Engineer: What is the target, and where does the antibody sit on it?

Analyst: It is a NIPSNAP family protein from Pseudomonas, possibly just one domain. The site is a mostly helical surface that mixes charged and hydrophobic side chains. All structures and binding effects here are computed, not measured.

Engineer: The target sequence is: MITCHVRYIIDPYQLDAFERYARAWIPVVTKMGGQHHGYFLPAEGANNVAYCLFSFSSFADYERYRQETAVDPECVRLVEDASELKFIVSYERSFLRPLLG

The starting antibody Fv is: VH: EVQLQQSGAELVRPGALVKLSCKASGFDLKQDSIHWVKQRPEQGLEWIGRIYPLFEFTIYDPKFQGKASITADTSSNTAYLQLSSLTSEDTAVYYCARDVYRKGYFFIAYWGQGTSVTVSS VL: DIQMTQSPASLSVSVGETVTITCRASENVDNELAWYQQKQGKSPQLLVYAASNLADGVPSRFSGSGSGTQYSLKINSLQSEDFGNYYCQHNKKGRPVTFGGGTKLEIK

Modelled complex:
Amino acid sequence: MITCHVRYIIDPYQLDAFERYARAWIPVVTKMGGQHHGYFLPAEGANNVAYCLFSFSSFADYERYRQETAVDPECVRLVEDASELKFIVSYERSFLRPLLG
Amino acid sequence: EVQLQQSGAELVRPGALVKLSCKASGFDLKQDSIHWVKQRPEQGLEWIGRIYPLFEFTIYDPKFQGKASITADTSSNTAYLQLSSLTSEDTAVYYCARDVYRKGYFFIAYWGQGTSVTVSS
Amino acid sequence: DIQMTQSPASLSVSVGETVTITCRASENVDNELAWYQQKQGKSPQLLVYAASNLADGVPSRFSGSGSGTQYSLKINSLQSEDFGNYYCQHNKKGRPVTFGGGTKLEIK
């Protein structure tokens, strides 16, 4: 099992847009065979940093997920609209081995 | 089948307000942007603006700031155009239109049938 | 806003002729350019998207070309059903959409 950690730098004045984007992605990950662990939004401290965690059984399954989202009209629209509205400034992906219990 | 069905013709007085509707079928309004376009009699097409219903975000041509208000109700799959402080210059046919994505590009492919608005005293 | 200058404003031609309509953008529009046909009393209909891609169901006598700031719509062997109004339109990401002023294509 592999966990994708995403650290987002977001526009703090467009947090509502980022929340709507995030909510749309949660069921997509699940539909495509992943387990979504949630988004974590600014509360105290930095007002422009958010995190996301989701897992797949393998890197092969993660690669398949990336290929499917690249051609899915709903996913393409999400990414394109995010790019136009610019509520995500940047992000970093890290791939981690989960340690559960 | 993708369709955009617009509300019926409006005959209104100067200074009034009108709200036009555009009901989408064959696709989920949240998944796309909806454009509104104005065409005065015997004249060309003018873009009013577009809405991204998922984000509740609207972009207007500067000429229509303060004149037009674009909204959407995703539960009824309907987009709206509200025009305020109507004058004879607002007499036109108003179209709603939908983008599609193909071959790496978004483009307007589907148009509603248009709604005629006539402003007369 | 990006200005779209369309020419000619009107054109009187005979069936069977070849016509070219041009559209010049005030800025590069990155091939985000479409062409529409509008017949009297009807909604616009898409002919070409992304500068050169023919929309489904559009006859092959229509073609689009161009890049950057200069774009053209060509109609080979004009048919009687091709008379009407033609508009170019850009959809450059992050910019308000604008249409060209239109070209009225009339039978000679």
């Amino acid at each position: 099992m592999i966990t994708c950690h995403v650290r987002y730098i977001i526009d703090p004045y467009q947090l509502d847009a980022f929340e709507r984007y995030a909510r749309a992605w949660i069921p997509v990950v699940t539909k495509m065979g992943g387990q979504h662990h949630g988004y974590f939004l600014p509360a105290e401290g930095a007002n422009n940093v958010a995190y996301c965690l989701f897992s797949f059984s393998s890197f092969a399954d993660y690669e398949r997920y990336r290929q499917e989202t690249a051609v899915d009209p709903e996913c393409v629209r999400l990414v394109e609209d995010a790019s136009e509205l610019k509520f995500i400034v940047s992000y970093e992906r890290s791939f981690l081995r989960p340690l559960l219990g | 089948e993708v369709q955009l069905q617009q509300s019926g013709a409006e005959l209104v007085r100067p200074g009034a307000l009108v709200k036009l509707s555009c009901k989408a079928s064959g696709f989920d309004l949240k998944q796309d942007s909806i454009h509104w376009v104005k065409q005065r009699p015997e004249q060309g097409l003018e873009w009013i603006g577009r809405i991204y219903p998922l984000f509740e975000f609207t972009i207007y041509d500067p000429k229509f700031q303060g004149k037009a208000s674009i909204t959407a109700d995703t539960s009824s799959n309907t987009a709206y155009l509200q025009l305020s402080s109507l004058t004879s210059e607002d007499t036109a046919v108003y179209y709603c239109a939908r983008d599609v994505y193909r071959k790496g590009y978004f483009f307007i492919a589907y148009w509603g049938q248009g709604t005629s608005v006539t402003v007369s005293s | 806003d990006i200005q779209m200058t369309q020419s000619p404003a009107s054109l009187s031609v005979s069936v069977g002729e070849t016509v070219t309509i041009t559209c010049r953008a005030s800025e590069n529009v990155d091939n985000e350019l479409a062409w529409y046909q509008q017949k009297q009393g009807k909604s616009p209909q898409l002919l070409v998207y992304a500068a050169s891609n023919l929309a489904d169901g559009v006859p092959s006598r229509f073609s689009g070309s161009g890049s950057g700031t200069q774009y053209s719509l060509k109609i080979n062997s004009l048919q009687s059903e091709d008379f009407g109004n033609y508009y170019c339109q850009h959809n450059k990401k992050g910019r308000p959409v604008t249409f060209g002023g239109g070209t009225k294509l009339e039978i000679k």

Numbering runs sequentially along each chain, without an antibody numbering scheme. Is a candidate with light-chain K93P expected to hold onto the target as well as before?

Analyst: No, it is predicted to hold far less well. K93, in CDR-L3, packs against target E80 and hydrogen-bonds to target S83. Proline has neither the reach nor the amine for that, and the model finds no reliable placement for the variant.

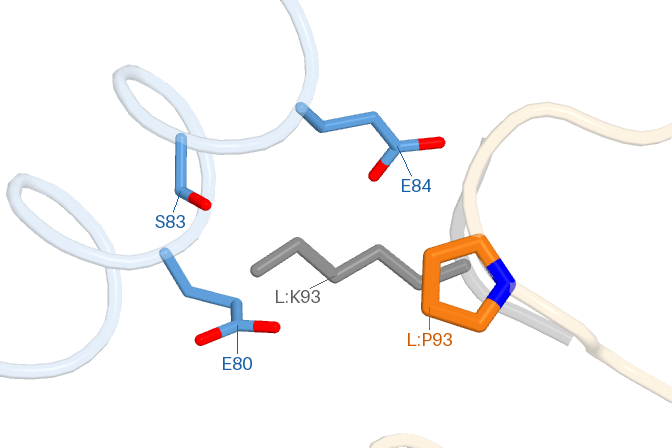
Light-chain K93P overlaid on the parent pose near target E80, S83 and E84, with the old side chain gray, the new one orange and target residues blue. Dashes in these pictures mark polar contacts in a single prediction; the description keeps to bonds found in a majority of the models.

Engineer: Would heavy-chain I59Y be expected to raise or lower binding?

Analyst: Lower it, the prediction says. I59, in CDR-H2, only grazes target E84. A larger aromatic ring may not fit there, but the variant's pose is too uncertain to tell.

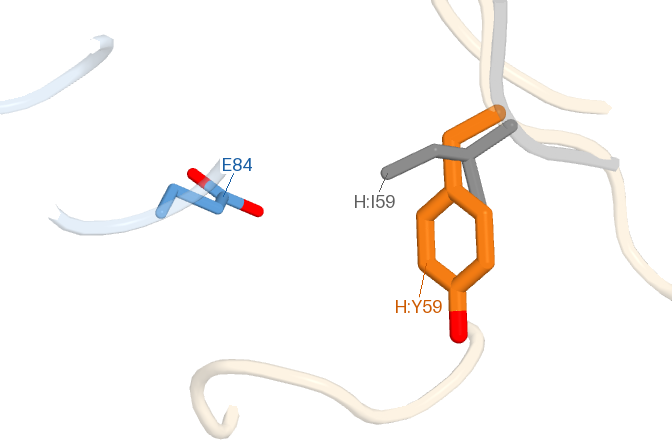
Heavy-chain I59Y overlaid on the parent pose beside target E84.

Engineer: Do heavy-chain S33G, F57W and Y101L together improve predicted binding?

Analyst: No, predicted binding gets worse. In the parent sequence, S33 in CDR-H1 brushes target R77, F57 in CDR-H2 rests on target L85, and Y101 in CDR-H3 rests on target V76. The candidate loosens the backbone and resizes two packing residues at once. No dependable pose emerges, and no single mutation can be blamed.

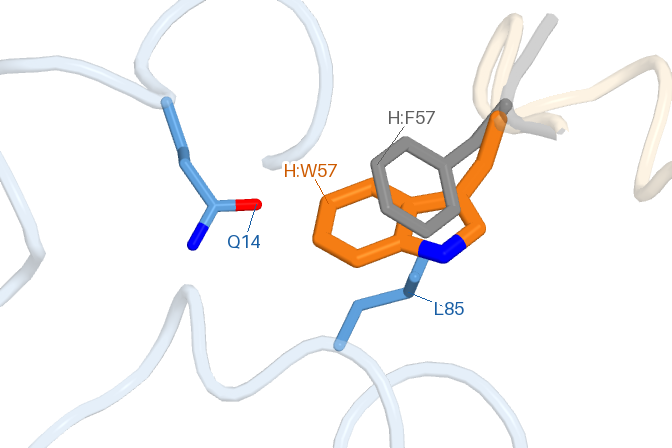
Heavy-chain F57W overlaid on the parent pose near target Q14 and L85.

Engineer: What would you anticipate from heavy-chain R50L?

Analyst: A decline in predicted binding. R50, in CDR-H2, forms a salt bridge with target E84. Leucine cannot pair with a carboxylate, which plausibly explains why the model no longer settles on a pose.

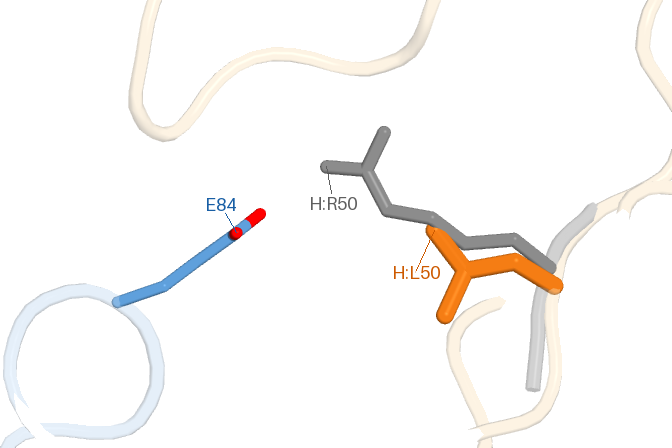
Heavy-chain R50L overlaid on the parent pose beside target E84.

Engineer: Does the light-chain G94F variant lose computed affinity?

Analyst: Yes, it is predicted to. G94, in CDR-L3, makes only glancing contact with target E84. Phenylalanine could crowd that polar spot or restrict a loop that needs glycine's flexibility, though the uncertain pose confirms neither.

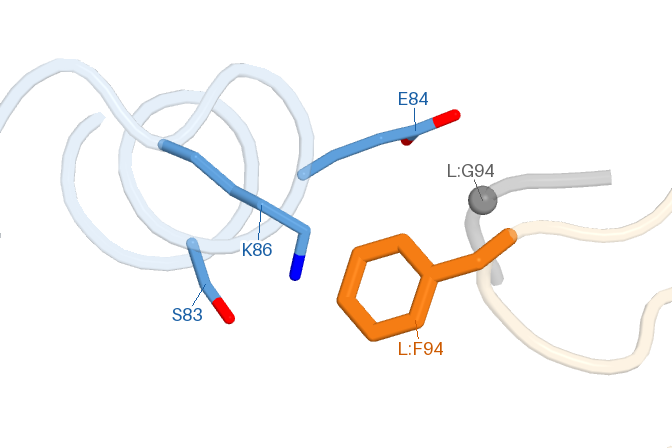
Light-chain G94F near target S83, E84 and K86.

Engineer: Is light-chain K93A predicted to hold on as well as the parent sequence?

Analyst: No, its modelled hold is far weaker, with no convincing pose. Alanine cannot reach target E80 and S83 as lysine does. Since it is much easier on a backbone than proline, the two losses together point to the missing lysine side chain.

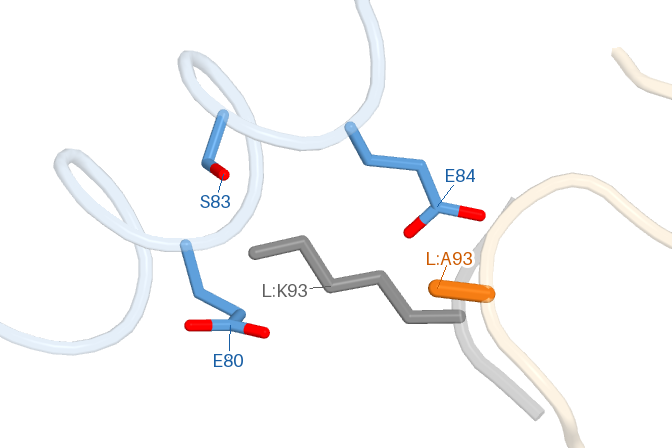
Light-chain K93A overlaid on the parent pose near target E80, S83 and E84.

Engineer: Is heavy-chain F106Q expected to raise or lower binding?

Analyst: Lower it, by the prediction. F106, in CDR-H3, lies across target V76, R77 and E80. Its ring can cover both the valine and the carbon stems of the charged residues. Flexible, polar glutamine probably replaces that surface poorly, and the variant cannot be placed with confidence.

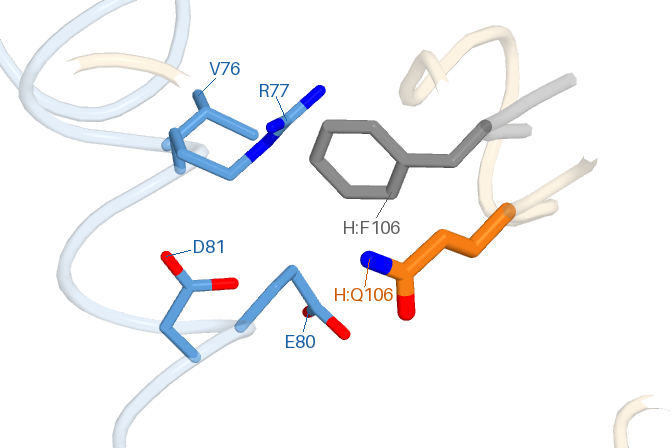
Heavy-chain F106Q near target V76, R77, E80 and D81.

Engineer: Does heavy-chain R102K improve modelled binding?

Analyst: No, it is predicted to be roughly neutral. Neither residue makes lasting target contact from this CDR-H3 position, and the charge is conserved. A backbone hydrogen bond from heavy-chain Q31 to target R77 disappears at no evident cost. The parent sequence stays.

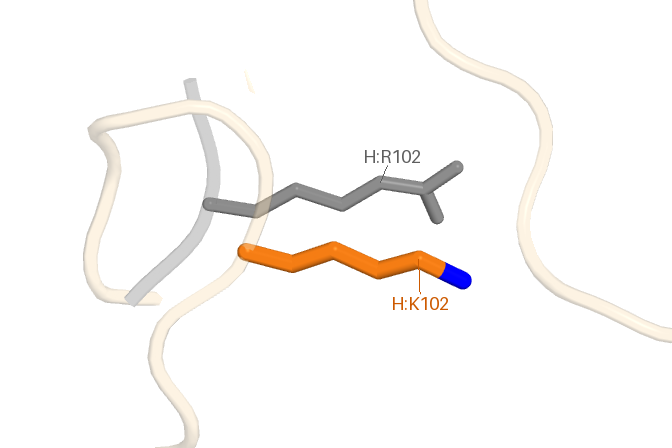
Heavy-chain R102K, with no target residue close enough to be drawn.

Engineer: What do you expect from heavy-chain E56D?

Analyst: Essentially no change in computed binding. E56, in CDR-H2, packs against target R20 and forms a salt bridge with it, while the shorter aspartate hardly reaches it. The heavy-chain Q31 backbone bond goes again too. Both seem dispensable, and the parent sequence is still the starting one.

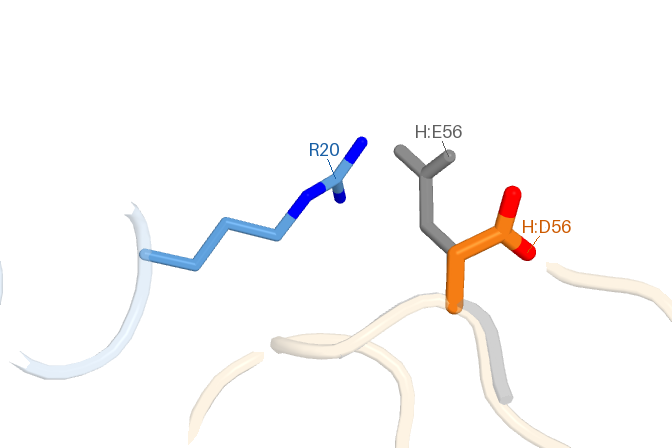
Heavy-chain E56D beside target R20.

Engineer: Is heavy-chain F57H expected to cost affinity?

Analyst: No, it gains predicted affinity and becomes the parent sequence. Histidine packs on target L85 as phenylalanine does. Elsewhere, heavy-chain Y52 leaves L85 and heavy-chain Q31 loses its backbone bond, so the contacts don't explain the gain. A smaller, more polar ring may simply suit this acidic neighborhood.

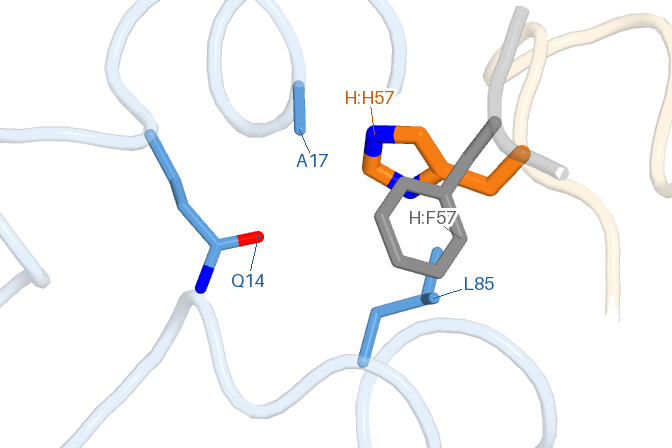
Heavy-chain F57H near target Q14, A17 and L85.

Engineer: With heavy-chain Q31H added, is the antibody predicted to hold on as well?

Analyst: Yes, and even better in the prediction, so it carries forward. Q31, in CDR-H1, only skims target E74 and R77. Histidine packs against E74 and hydrogen-bonds to it, and the backbone bond to R77 returns. Heavy-chain H57 also gains packing and a hydrogen bond with target D81. Both rings now offer a polar partner to an acid, which likely helps.

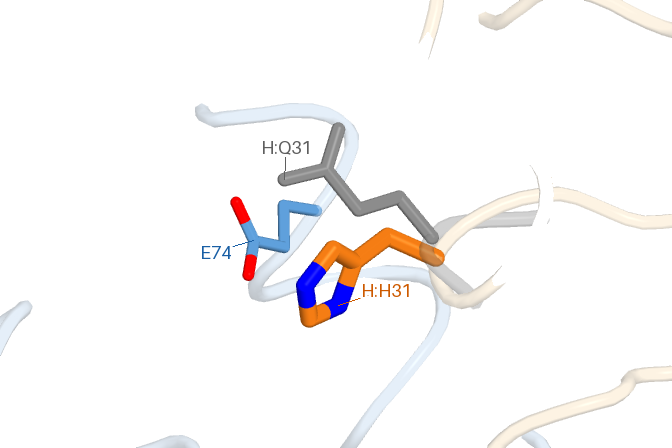
Heavy-chain Q31H beside target E74.

Engineer: Would heavy-chain Y101L alone be predicted to raise or lower binding from here?

Analyst: Lower it, the model suggests. Tyrosine now covers target P73 and V76, while leucine keeps only V76. Heavy-chain Y52 shifts from target R77 toward L85, and heavy-chain H31 and H57 lose their hydrogen bonds to R77 and D81. In this background, the smaller side chain seems to unsettle the wider interface.

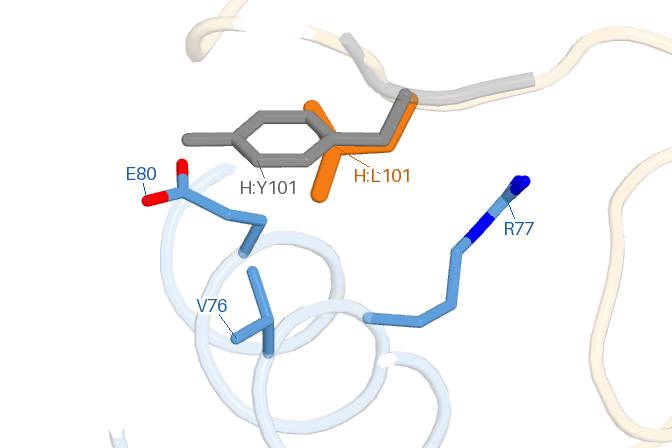
Heavy-chain Y101L near target V76, R77 and E80, with the parent overlaid on the new pose.

Engineer: Do heavy-chain D32R, Y52F and Y101L together improve computed binding?

Analyst: Yes, predicted binding improves, and all three enter the parent sequence. In CDR-H1, D32R gives up a salt bridge with target R77 for light contact with P73 and E74. In CDR-H2, Y52F drops a hydroxyl but keeps packing on target R77, L78 and D81. L101 now covers a hydrophobic patch of target V71, P73 and V76.

Elsewhere, heavy-chain F55 reaches target A82, heavy-chain H31 loses its backbone bond, and heavy-chain R50 comes close to the like-charged target R77. Since Y101L alone is unfavorable, leucine's fit apparently depends on its companions, and the credit belongs to the combination.

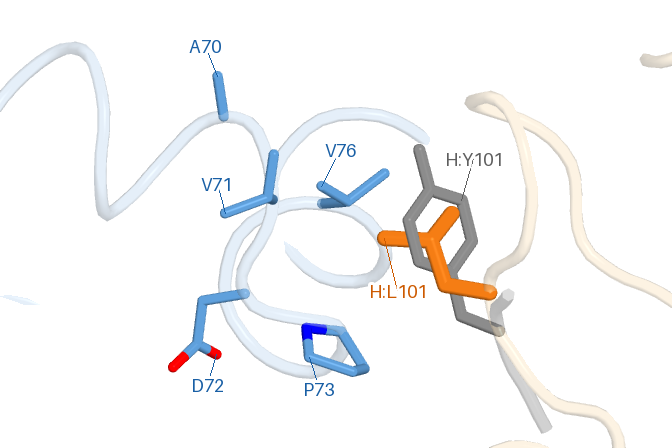
Heavy-chain Y101L near target A70, V71, D72, P73 and V76.

Engineer: What would you anticipate from light-chain P96R?

Analyst: A large decline in predicted binding. Neither residue at this CDR-L3 position keeps contact with the target, but the surroundings rearrange. Light-chain R95 gains salt bridges to target E80 and E84, while light-chain K93 loses its bridge to E80 and heavy-chain R50 its bridge to E84. Proline probably holds the loop in shape, and the new pairings evidently don't compensate.

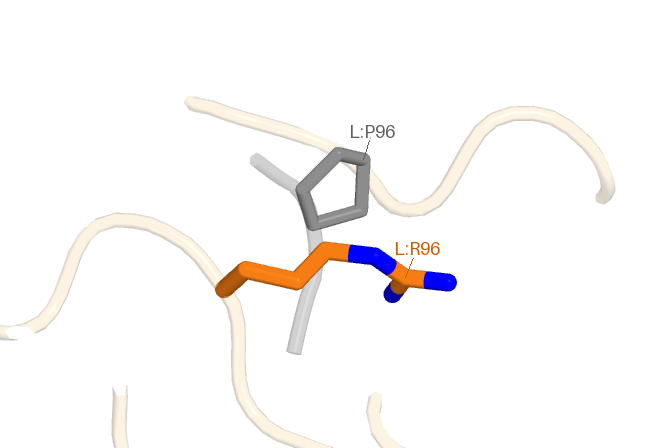
Light-chain P96R, with no target residue close enough to be drawn.

Engineer: Does the heavy-chain F55I variant lose modelled affinity?

Analyst: No, it is predicted to gain, and becomes the parent sequence. F55, in CDR-H2, spreads over target R20, Y21, D81, A82, L85 and F87. Isoleucine packs on R20 and L78, and its backbone hydrogen-bonds to R20.

Heavy-chain L54 trades its own backbone bond to R20 for packing on target A24, and heavy-chain H31 regains a hydrogen bond to target E74. Heavy-chain E56 loses its salt bridge, and heavy-chain F52 leaves target D81. The compact side chain may let the loop seat better despite touching less.

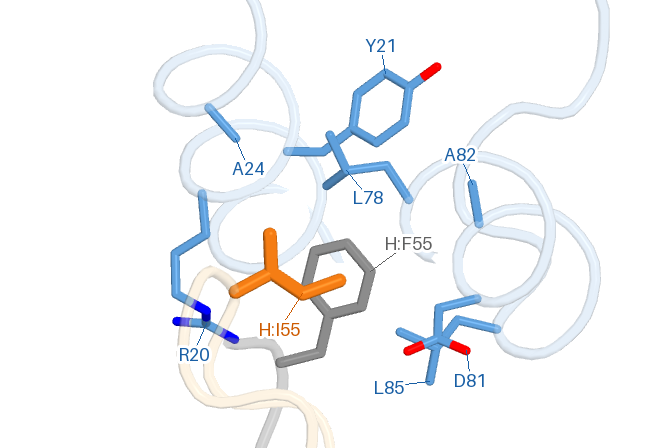
Heavy-chain F55I among target R20, Y21, A24, L78, D81, A82 and L85.

Engineer: Is heavy-chain F52V expected to hold on as well as that candidate?

Analyst: No, it is predicted to hold far less well. Phenylalanine spans target R77 and L78, whereas valine reaches only R77. Heavy-chain L54 also loses L78, and heavy-chain H57 leaves target D81 for A17 and F87. The ring seems to keep the whole CDR-H2 loop in register.

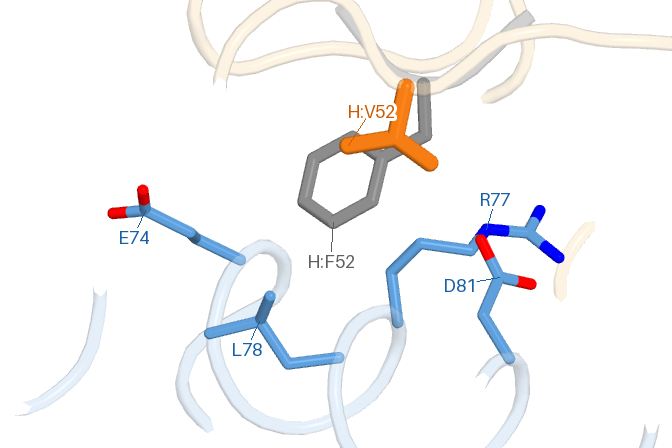
Heavy-chain F52V near target E74, R77, L78 and D81.

Engineer: Would heavy-chain H31N, I55N and D99W together be expected to raise or lower binding?

Analyst: They are predicted to lower it sharply, with no trustworthy pose. The candidate replaces the histidine bonded to target E74, puts a polar amide where isoleucine meets target R20 and L78, and removes the salt bridge between D99, in CDR-H3, and target R77. Each could hurt, but their effects cannot be separated.

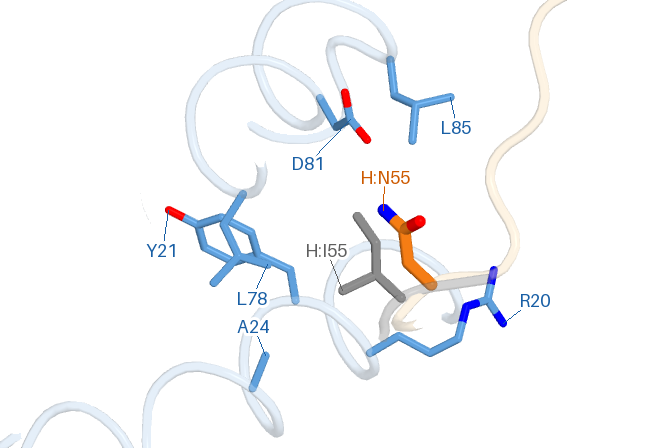
Heavy-chain I55N overlaid on the parent pose among target R20, Y21, A24, L78, D81 and L85.

Engineer: Do heavy-chain R50N and F106A with light-chain G94N improve predicted binding?

Analyst: No, predicted binding is far worse, and the pose is unresolved. In the parent sequence, R50 packs on target R77 and now pairs with D81, F106 covers target P73, V76, R77 and E80, and G94 grazes target E84. The candidate removes a charge, a broad ring and a flexible glycine. Other single mutations at each position are also unfavorable, so any of these may contribute.

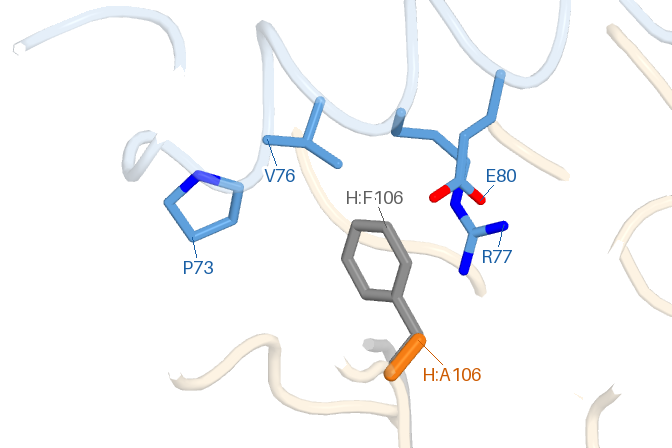
Heavy-chain F106A overlaid on the parent pose near target P73, V76, R77 and E80.

Engineer: Which candidate comes out best overall?

Analyst: The one carrying heavy-chain Q31H, D32R, Y52F, F55I, F57H and Y101L, with the light chain unchanged. Its modelled interface is confident, and it is predicted to bind far better than the start.

Its sequence is: VH: EVQLQQSGAELVRPGALVKLSCKASGFDLKHRSIHWVKQRPEQGLEWIGRIFPLIEHTIYDPKFQGKASITADTSSNTAYLQLSSLTSEDTAVYYCARDVLRKGYFFIAYWGQGTSVTVSS VL: DIQMTQSPASLSVSVGETVTITCRASENVDNELAWYQQKQGKSPQLLVYAASNLADGVPSRFSGSGSGTQYSLKINSLQSEDFGNYYCQHNKKGRPVTFGGGTKLEIK

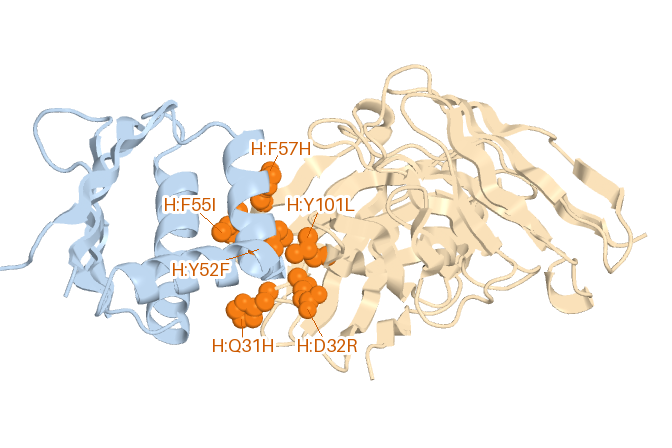
The final complex, with the target pale blue, the antibody pale orange and the side chains that differ from the start as orange spheres.

Engineer: So what does this target want from a binder?

Analyst: The predictions favor hydrophobic cover along its helical face, with aromatic rings at heavy-chain 52, over target R77 and L78, and heavy-chain 106, over P73 through E80. Heavy-chain 55 does better with isoleucine than phenylalanine. Leucine at heavy-chain 101 is favored only alongside R32 and F52.

They also favor polar partners for the target's acids: heavy-chain H31 for E74, heavy-chain H57 and R50 for D81, and light-chain K93 for E80. Heavy-chain D99 pairs with target R77, though its contribution is never isolated. The salt bridge to target R20 appears optional.

They argue against stripping the side chain from light-chain K93 or the charge from heavy-chain R50, removing the rings at heavy-chain 52 and 106, adding bulk at heavy-chain 59 or light-chain 94, and swapping light-chain P96 for arginine, even though that proline makes no steady contact with the target.